Engineer: The target is a BlaI/MecI/CopY family transcriptional regulator from Neglectibacter timonensis: MIEKRSVPPCSLFLLYGVRMIPLGLGNGGCAAGICRKHGCTKQALRPEGVISSVKRPYFKLTKSEMEIMDLLWKEKRPLCRSEIIALSPDRSWKAGSIHILLNSMLEKGAVQVAGFVQSTKNYARTFLPELTLEEYAVMQIQGTRGLDGCRLVGLTAALIGEIDDRETLERLEQAIQEKKQQLS

The starting design is a 68-residue minibinder: QIDFAKIMKRQLKEEDYDSAVDLIMLMYYVNASIEVVDKVIELVKKVKNEKARKELLKLLRIAKKLNQ

The two are predicted to dock like this:
């Protein structure tokens, strides 16, 4: 008899960012397939400027981890270990540390496995960010304690003061209205 | 038609354990059959490096359980 108590799906697999793909049930893409060489889809990327309301445990990226995140945010496509190394010629970290760095970032929840690519000898995981640069920035500002409403208003007003075009202000107004509607 | 056992055998001979982890993750990702997972488990059991053997077996046993 199988135990009735729910055991979370393998936490080690969650830390490595791999989920089981339903057979024959892929909806809208190659998420169930193996990406050849290049041509991986962008299906795991969120639209720019969209901030998720999903709560995440606080984490802080080290200098090396931030370098990798900056690359992933810039490239906007899944990258494997060898691509991350090749695209980071001025890196401050040793190439041999890449697996430790990526595992730490997976454990923190900074990145996810987006799929796999085939080389001539091996298959390698590819990675995408779990959060945008904007979401990470907000996380750092809020910290573990969060900000009260007065400080949030003050910070937001200061950021708005840096904006010098009407179109950006109109986008912000729409985002505020959408958020207010969610809270109804 | 990925021959997981052949690839794993080569990776273990080369002591390329980082690629071996990626291969196990791929086996889980594509829902490799229990027969394939068991074959790979038997290969990994023979690894002399205790730290690598324990980590790889842990991942394989979890993959086997989740694919059930």
């Amino acid at each position: 008899m199988i135990e009735k108590r729910s055991v979370p799906p393998c936490s080690l697999f969650l830390l490595y960012g791999v989920r089981m793909i339903p057979l024959g049930l892929g909806n809208g893409g190659c998420a169930a397939g193996i990406c050849r060489k290049h041509g991986c889809t962008k299906q795991a990327l969120r639209p720019e400027g969209v901030i998720s309301s999903v709560k995440r445990p606080y984490f802080k990226l080290t200098k090396s981890e931030m370098e990798i995140m900056d690359l992933l945010w810039k490239e906007k496509r899944p990258l494997c270990r060898s691509e991350i190394i090749a695209l980071s010629p001025d890196r401050s970290w040793k190439a041999g540390s890449i697996h430790i760095l990526l595992n730490s970032m997976l454990e923190k929840g900074a990145v996810q496995v987006a799929g796999f690519v085939q080389s001539t000898k091996n298959y390698a995981r590819t990675f995408l960010p779990e959060l945008t640069l904007e979401e990470y920035a907000v996380m750092q500002i809020q910290g573990t304690r969060g900000l009260d409403g007065c400080r949030l208003v003050g910070l937001t007003a200061a950021l708005i003061g840096e904006i010098d075009d009407r179109e950006t202000l109109e986008r912000l107004e729409q985002a505020i209205q959408e958020k207010k509607q969610q809270l109804s | 038609q990925i021959d997981f056992a052949k690839i794993m055998k080569r990776q273990l001979k080369e002591e390329d354990y980082d690629s071996a982890v990626d291969l196990i993750m791929l086996m889980y990702y594509v829902n490799a059959s229990i027969e394939v997972v068991d074959k790979v488990i038997e290969l990994v059991k023979k690894v002399k490096n205790e730290k690598a053997r324990k980590e790889l077996l842990k991942l394989l046993r979890i993959a086997k359980k989740l694919n059930q």

How does it sit?

Analyst: Mainly on helix 2. Its Asp22 forms salt bridges with target Arg81 and Arg125, while its Met25, Leu26, Tyr28 and Tyr29 cover a largely hydrophobic surface including target Phe13, Val18, Phe116 and Tyr123. Helix 1 meets target Lys121, Asn122 and Tyr123, and helix 4 meets target Leu12, Phe13 and Tyr16. All structures and binding effects here are computed and would need experiments to confirm them.

Engineer: Does I2L/E14R/L26V/E55R sacrifice predicted binding strength?

Analyst: Yes, a great deal, and no reliable pose emerges. E14R turns a salt bridge with target Lys121 into a possible repulsion, L26V shortens a side chain resting on target Ile34, Phe116 and Tyr123, and E55R replaces a hydrogen-bond partner of target Tyr16. Any could contribute.

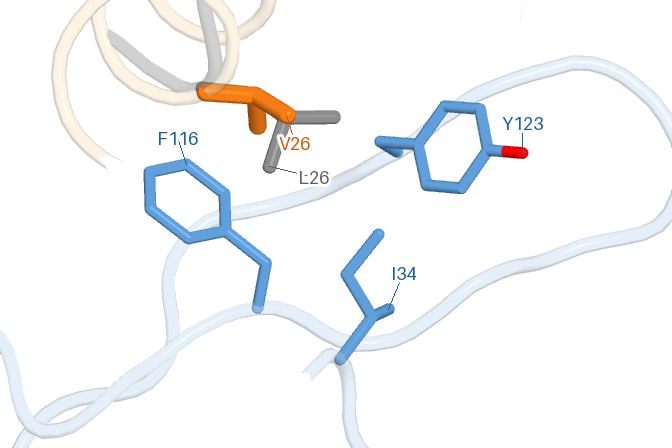
L26V overlaid on the baseline pose, with the old side chain gray, the new one orange, and target Ile34, Phe116 and Tyr123 blue. In every panel, a dashed line is a polar contact in that particular model; a bond that most other predictions lack is treated as absent in the text.

Engineer: Evaluate E14M/D16E/L26A/N31S: better binder, worse binder, or equivalent?

Analyst: A far worse binder, by prediction, with no dependable placement. Methionine cannot form a salt bridge with target Lys121, and alanine probably leaves a gap against target Phe116 and Tyr123. Binder Asp16 and Asn31 have little contact to lose.

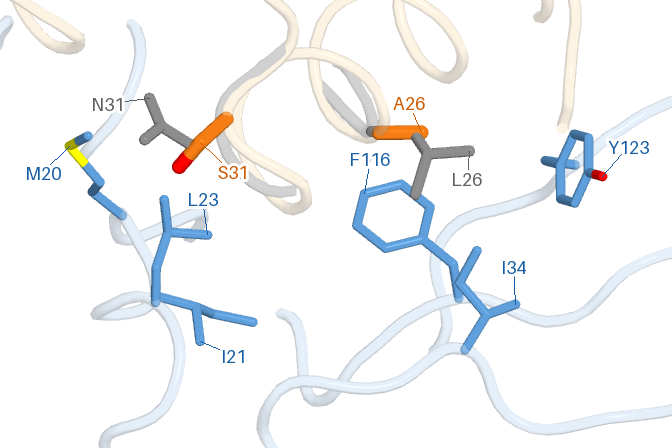
L26A/N31S overlaid on the baseline pose, with target Ile34, Phe116 and Tyr123.

Engineer: Is the interaction likely to be reinforced by L59F/N67E?

Analyst: No, it is predicted to be severely undermined. Binder Leu59 lies against target Tyr16, while binder Asn67 has no lasting contact. A rigid ring may not fit the leucine's space, but the variant's pose is too uncertain to tell.

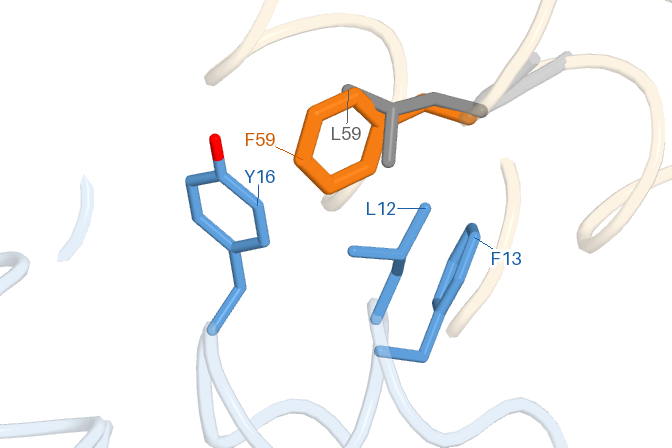
L59F overlaid on the baseline pose, near target Leu12, Phe13 and Tyr16.

Engineer: Does E14Q/L59F give up modelled strength?

Analyst: Yes, heavily, leaving no clear pose. Glutamine removes the charge facing target Lys121. Both variants containing L59F fare badly, which casts suspicion on the ring, although neither isolates it.

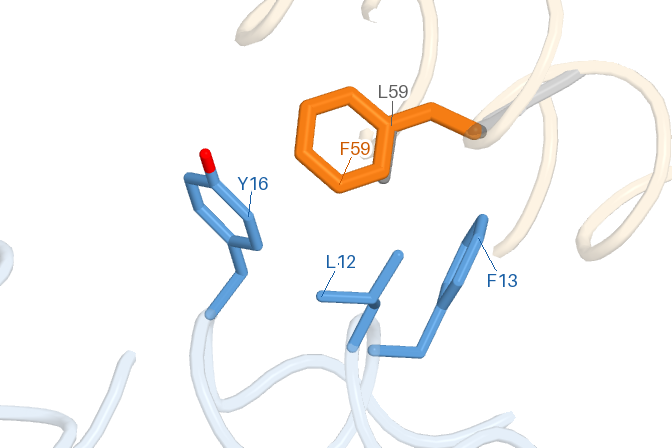
L59F superimposed on the baseline, beside target Leu12, Phe13 and Tyr16.

Engineer: Is D22F/Y28F better, worse, or equivalent?

Analyst: Far worse in the prediction, and its position is unresolved. Y28F only removes a hydroxyl from a ring lying on target Phe13 and Val18. D22F seems the likelier cause, since it puts a bulky, uncharged ring where target Arg81 and Arg125 had a carboxylate partner.

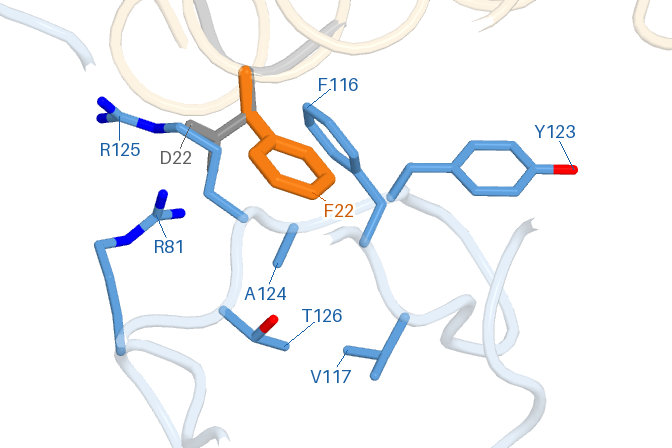
D22F overlaid on the baseline pose, with target Arg81, Ala124 and Arg125.

Engineer: Is V21I/L26T likely to reinforce binding?

Analyst: No, computed binding is much weaker, with no trustworthy pose. Isoleucine adds bulk where binder Val21 meets target Tyr16. Threonine is shorter and more polar than binder Leu26, probably a poor match for the rings of target Phe116 and Tyr123.

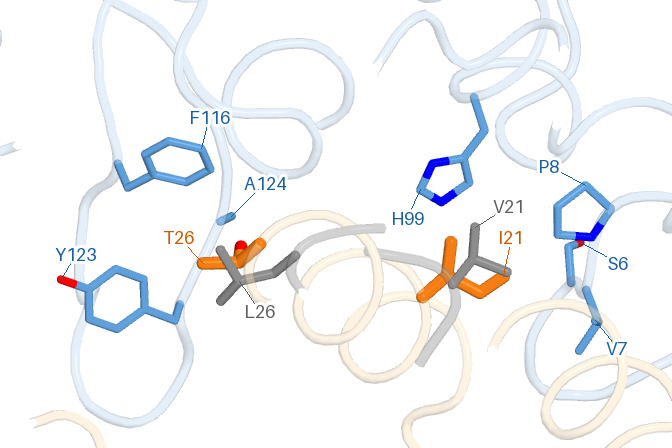
V21I/L26T with target His99, Phe116 and Tyr123.

Engineer: Does R10L/D22N/Y29F/L59R cost binding strength?

Analyst: Yes, the predicted loss is large, and no convincing complex forms. R10L removes a side chain that hydrogen-bonds to target Asn122 and the Lys121 backbone. D22N neutralizes the partner of two target arginines, Y29F drops a hydroxyl, and L59R puts charge into a hydrophobic contact. Their effects cannot be separated.

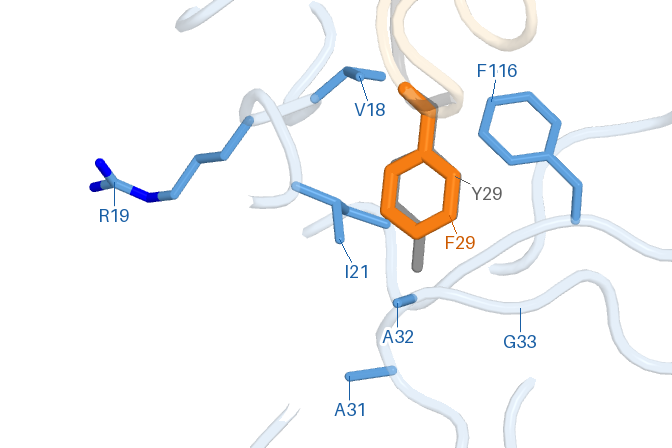
Y29F overlaid on the baseline pose, near target Val18, Ile21 and Phe116.

Engineer: How does R10Q/L26G compare with the baseline?

Analyst: It is predicted to bind far worse, without a settled pose. Glutamine may not reach target Lys121 and Asn122 as arginine does. Glycine removes the side chain covering target Phe116 and Tyr123, and may also loosen helix 2.

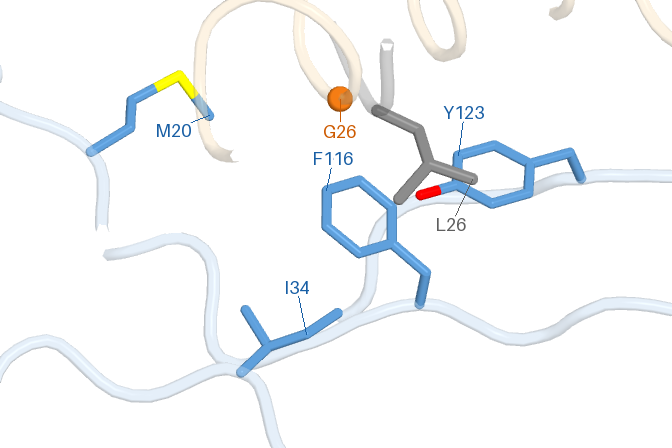
L26G with target Ile34, Phe116 and Tyr123.

Engineer: Would I2Q/D18N/I62L/A63V strengthen the interaction?

Analyst: No, it is expected to weaken. Binder position 2 loses target Tyr123, and position 62 loses target Leu12 and Phe13. Binder Asn18 still touches target His99, but without the hydrogen bond, and binder Val63 makes no stable contact. The pose moves, and binder Tyr28 and Tyr29 each shed some packing, so reduced hydrophobic coverage is a plausible cause.

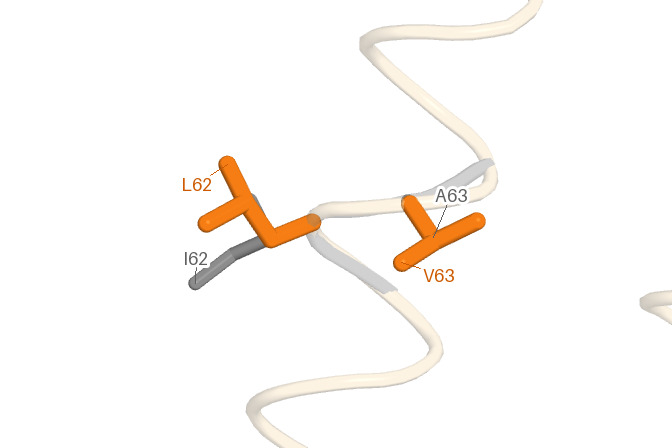
I62L/A63V with the old binder overlaid on the new pose and no target residue close enough to draw.

Engineer: Does V30M/N31G sacrifice strength?

Analyst: No, predicted strength improves, and this becomes the baseline. Binder Val30 only grazes target Leu23 and Ile34, and its replacement has no persistent contact. Binder Gly31 just brushes target Arg5. These contacts don't explain the gain, though the pose shifts and glycine might ease the turn after helix 2.

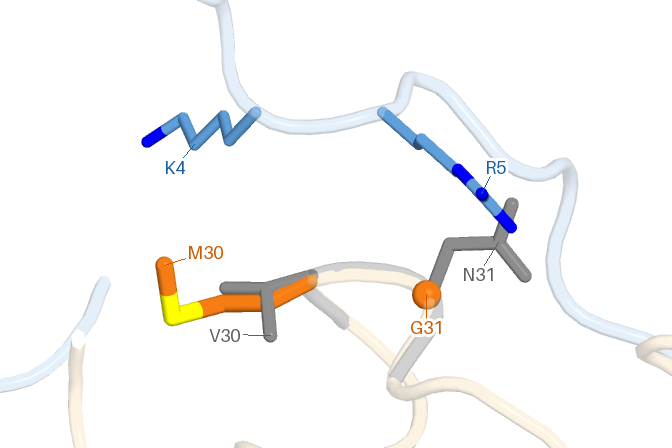
V30M/N31G near target Lys4 and Arg5, with the old binder overlaid on the new pose.

Engineer: Evaluate D18E/L26Y: better, worse, or equivalent?

Analyst: About equivalent by prediction, so the baseline stays. As the pose adjusts, binder position 18 trades packing and a backbone hydrogen bond with target Arg81 for packing and a hydrogen bond with target His99. Binder Tyr26 keeps leucine's contacts with target Phe116 and Tyr123. Every variant with a smaller residue there fares badly, suggesting that bulk matters.

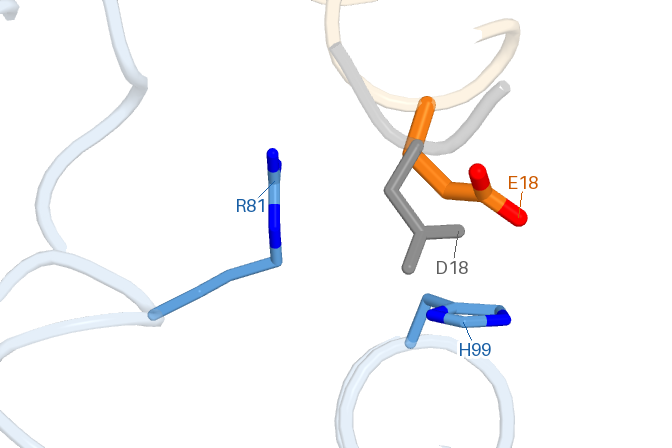
D18E with target Arg81 and His99.

Engineer: Is the interaction likely to be reinforced by M25Y/Y29F?

Analyst: Yes, it is predicted to be reinforced, and both changes carry forward. In a shifted pose, binder Tyr25 keeps target Phe116 and Arg125 and exchanges target Phe13, Tyr16 and Val18 for Leu15 and Val113. Binder Phe29 adds target Leu12 and Phe13 to its Phe116 contact. The two rings may fill this hydrophobic surface better, even though binder Ile7 leaves target Tyr123.

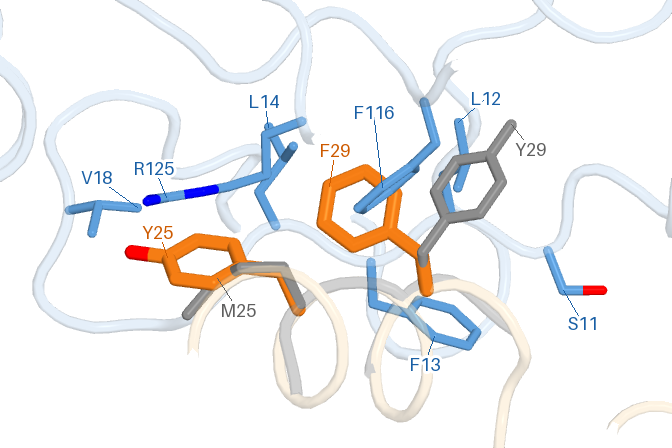
M25Y/Y29F with target Leu12, Phe13, Phe116 and Arg125, the old binder overlaid on the new pose.

Engineer: Does D22Y/L66A give up strength?

Analyst: Yes, modelled strength falls sharply, and the pose becomes uncertain. Alanine trims the side chain touching target Leu15, and tyrosine cannot form salt bridges with target Arg81 and Arg125. As with D22F and D22N, losing the charge is a likely factor, though never isolated.

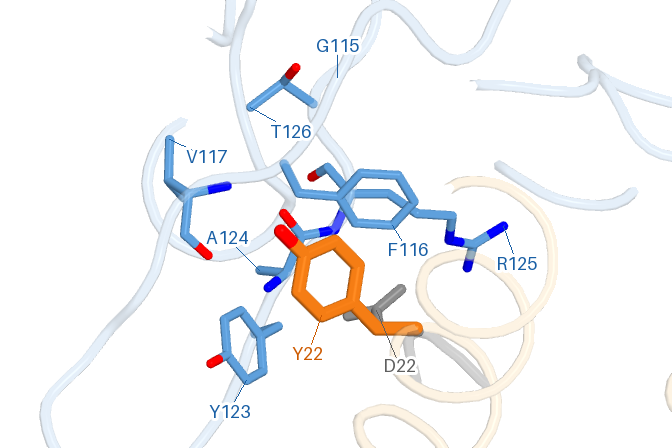
D22Y overlaid on the baseline pose, near target Tyr123, Ala124 and Arg125.

Engineer: Is D16F/F29H a better, worse, or equivalent binder?

Analyst: Much worse, as computed, with no reliable placement. Histidine is smaller and more polar than binder Phe29, so probably suits target Leu12, Phe13 and Phe116 poorly. D16F also puts a hydrophobic ring on a loop that hardly reaches the target.

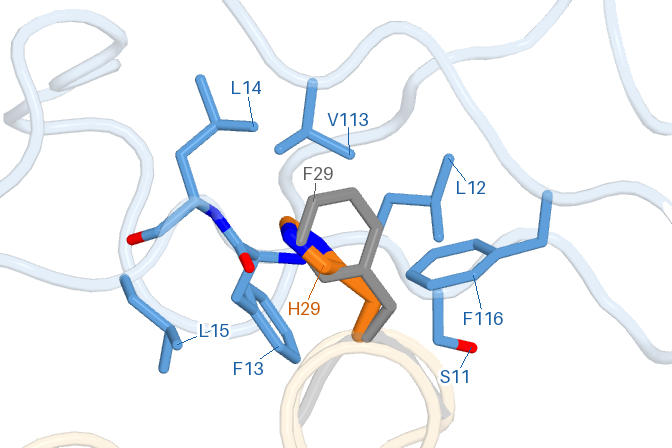
F29H overlaid on the baseline pose, with target Leu12, Phe13 and Phe116.

Engineer: Should S19P/E55Q reinforce the interaction?

Analyst: No, it is expected to undermine it badly, and no firm pose results. Proline removes binder Ser19's hydrogen bonds to target Arg81 and Asn122 and may distort helix 2. Glutamine could still hydrogen-bond to target His99 and Asn103 as binder Glu55 does, making proline the stronger suspect.

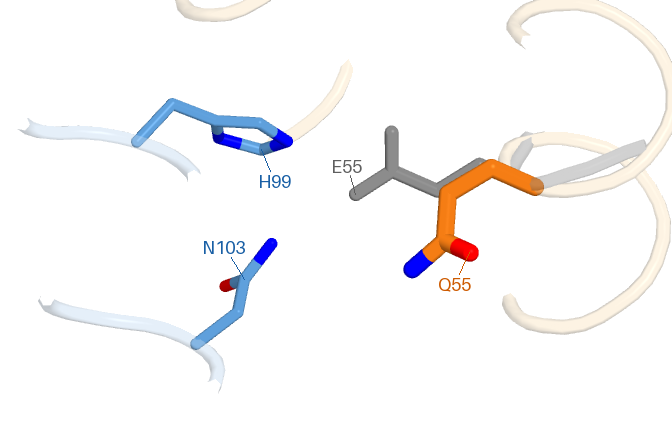
E55Q overlaid on the baseline pose, beside target His99 and Asn103.

Engineer: Does L23V/F29I/A63Q/L66T sacrifice strength?

Analyst: Yes, a lot of predicted strength, along with any clear pose. F29I removes the ring facing target Phe13 and Phe116, while A63Q and L66T bring polar groups near target Leu15. Both could erode hydrophobic packing. L23V alters only a marginal contact with target Tyr123.

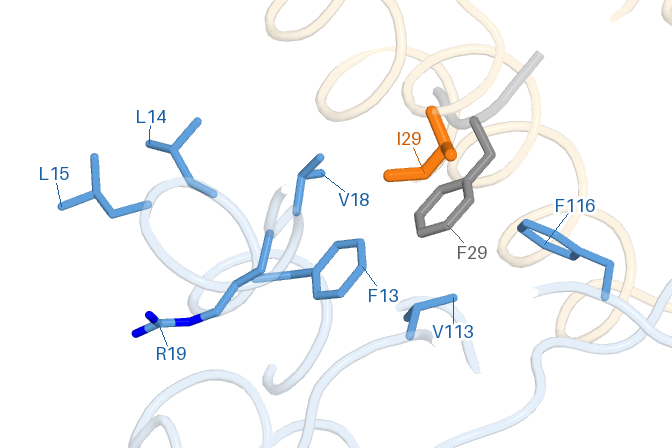
F29I with target Phe13, Leu15 and Phe116.

Engineer: How does I2P/Y25W/G31S/L66M rate against the baseline?

Analyst: Roughly equivalent in predicted binding, so it is not kept. Binder Trp25 retains target Val113, Phe116 and Arg125, swapping Leu15 for Tyr16 and Met20. Binder Pro2 still meets target Tyr123, binder Ser31 stays clear, and binder position 66 moves from target Leu15 to Phe13. The shifted pose costs binder Glu55 some contacts, so gains and losses may cancel.

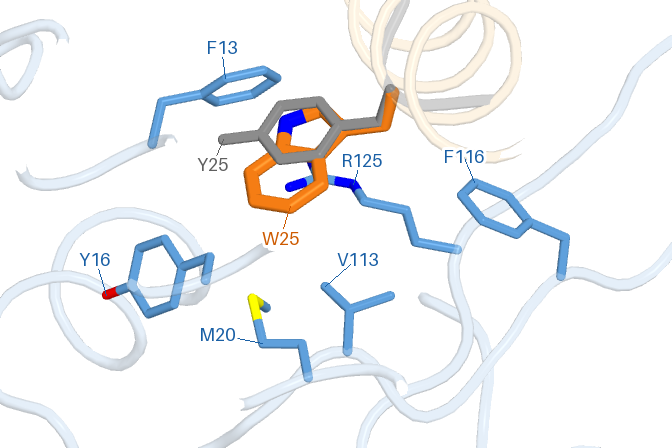
Y25W with target Tyr16, Met20, Val113, Phe116 and Arg125, the old binder overlaid on the new pose.

Engineer: Is Q11N/D18N/V21E/E55H likely to reinforce binding?

Analyst: Yes, computed binding improves, making this the baseline. Binder Val21 only rests against target His99, whereas Glu21 also hydrogen-bonds to target His99 and Asn103. It takes over from binder Glu55, whose histidine replacement scarcely reaches the target. Binder Asn11 keeps the hydrogen bond to target Asn122, and binder Asn18 stays against target His99.

As the pose shifts, binder Ile7 regains target Tyr123 and binder Asp22 adds a hydrogen bond to the target Arg125 backbone, while binder Ser19 and Tyr28 lose their links to target Arg81 and Leu15, respectively. Moving the carboxylate onto helix 2 may help, but no change can take sole credit.

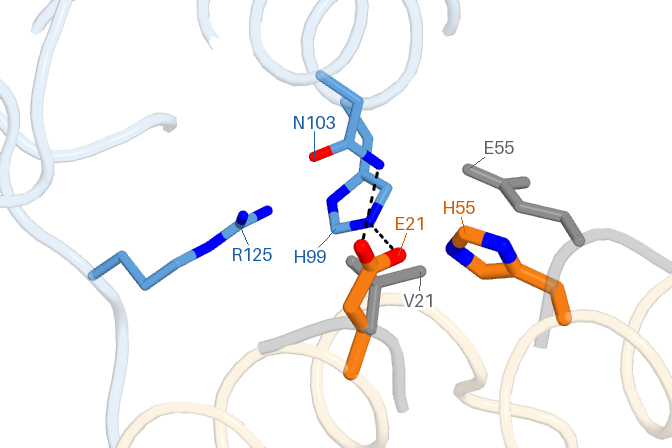
V21E/E55H with target His99, Asn103 and Arg125.

Engineer: Which design is best overall?

Analyst: The one carrying Q11N/D18N/V21E/M25Y/Y29F/V30M/N31G/E55H: QIDFAKIMKRNLKEEDYNSAEDLIYLMYFMGASIEVVDKVIELVKKVKNEKARKHLLKLLRIAKKLNQ

It is predicted to bind far better than the start, with a confidently modelled interface.

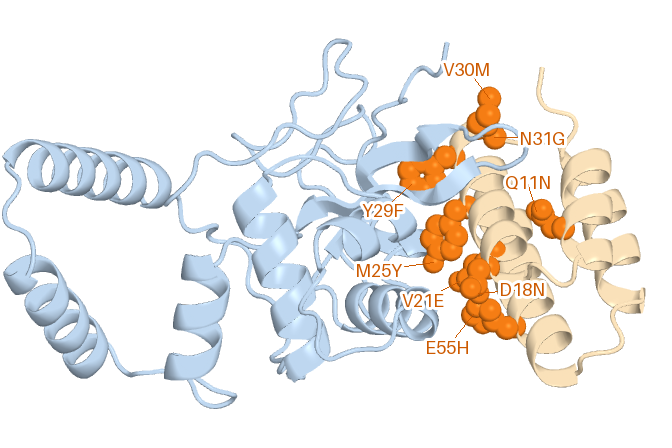
The final complex, with the target pale blue, the binder pale orange, and side chains that differ from the start as orange spheres.

Engineer: What does this target want from a binder?

Analyst: The predictions favor a helix 2 that combines acidic and large hydrophobic side chains. Binder Asp22 pairs with target Arg81 and Arg125, and binder Glu21 hydrogen-bonds to target His99 and Asn103. Around target Phe116, they favor tyrosine or tryptophan at binder position 25, leucine or tyrosine at 26, and phenylalanine at 29, with binder Tyr28 covering target Phe13.

On one flank, binder Arg10, Asn11 and Glu14 supply polar partners for target Lys121 and Asn122, while binder Ile2 and Ile7 cover target Tyr123. On the other, binder Ile62 and Leu66 offer hydrophobic contact to target Tyr16 and Leu12.

Because the changes come in groups, the cautions are inferences. The predictions disfavor removing the binder's negative charge at 14 or 22, shrinking 26, and placing histidine or isoleucine at 29, proline at 19, or phenylalanine or arginine at 59.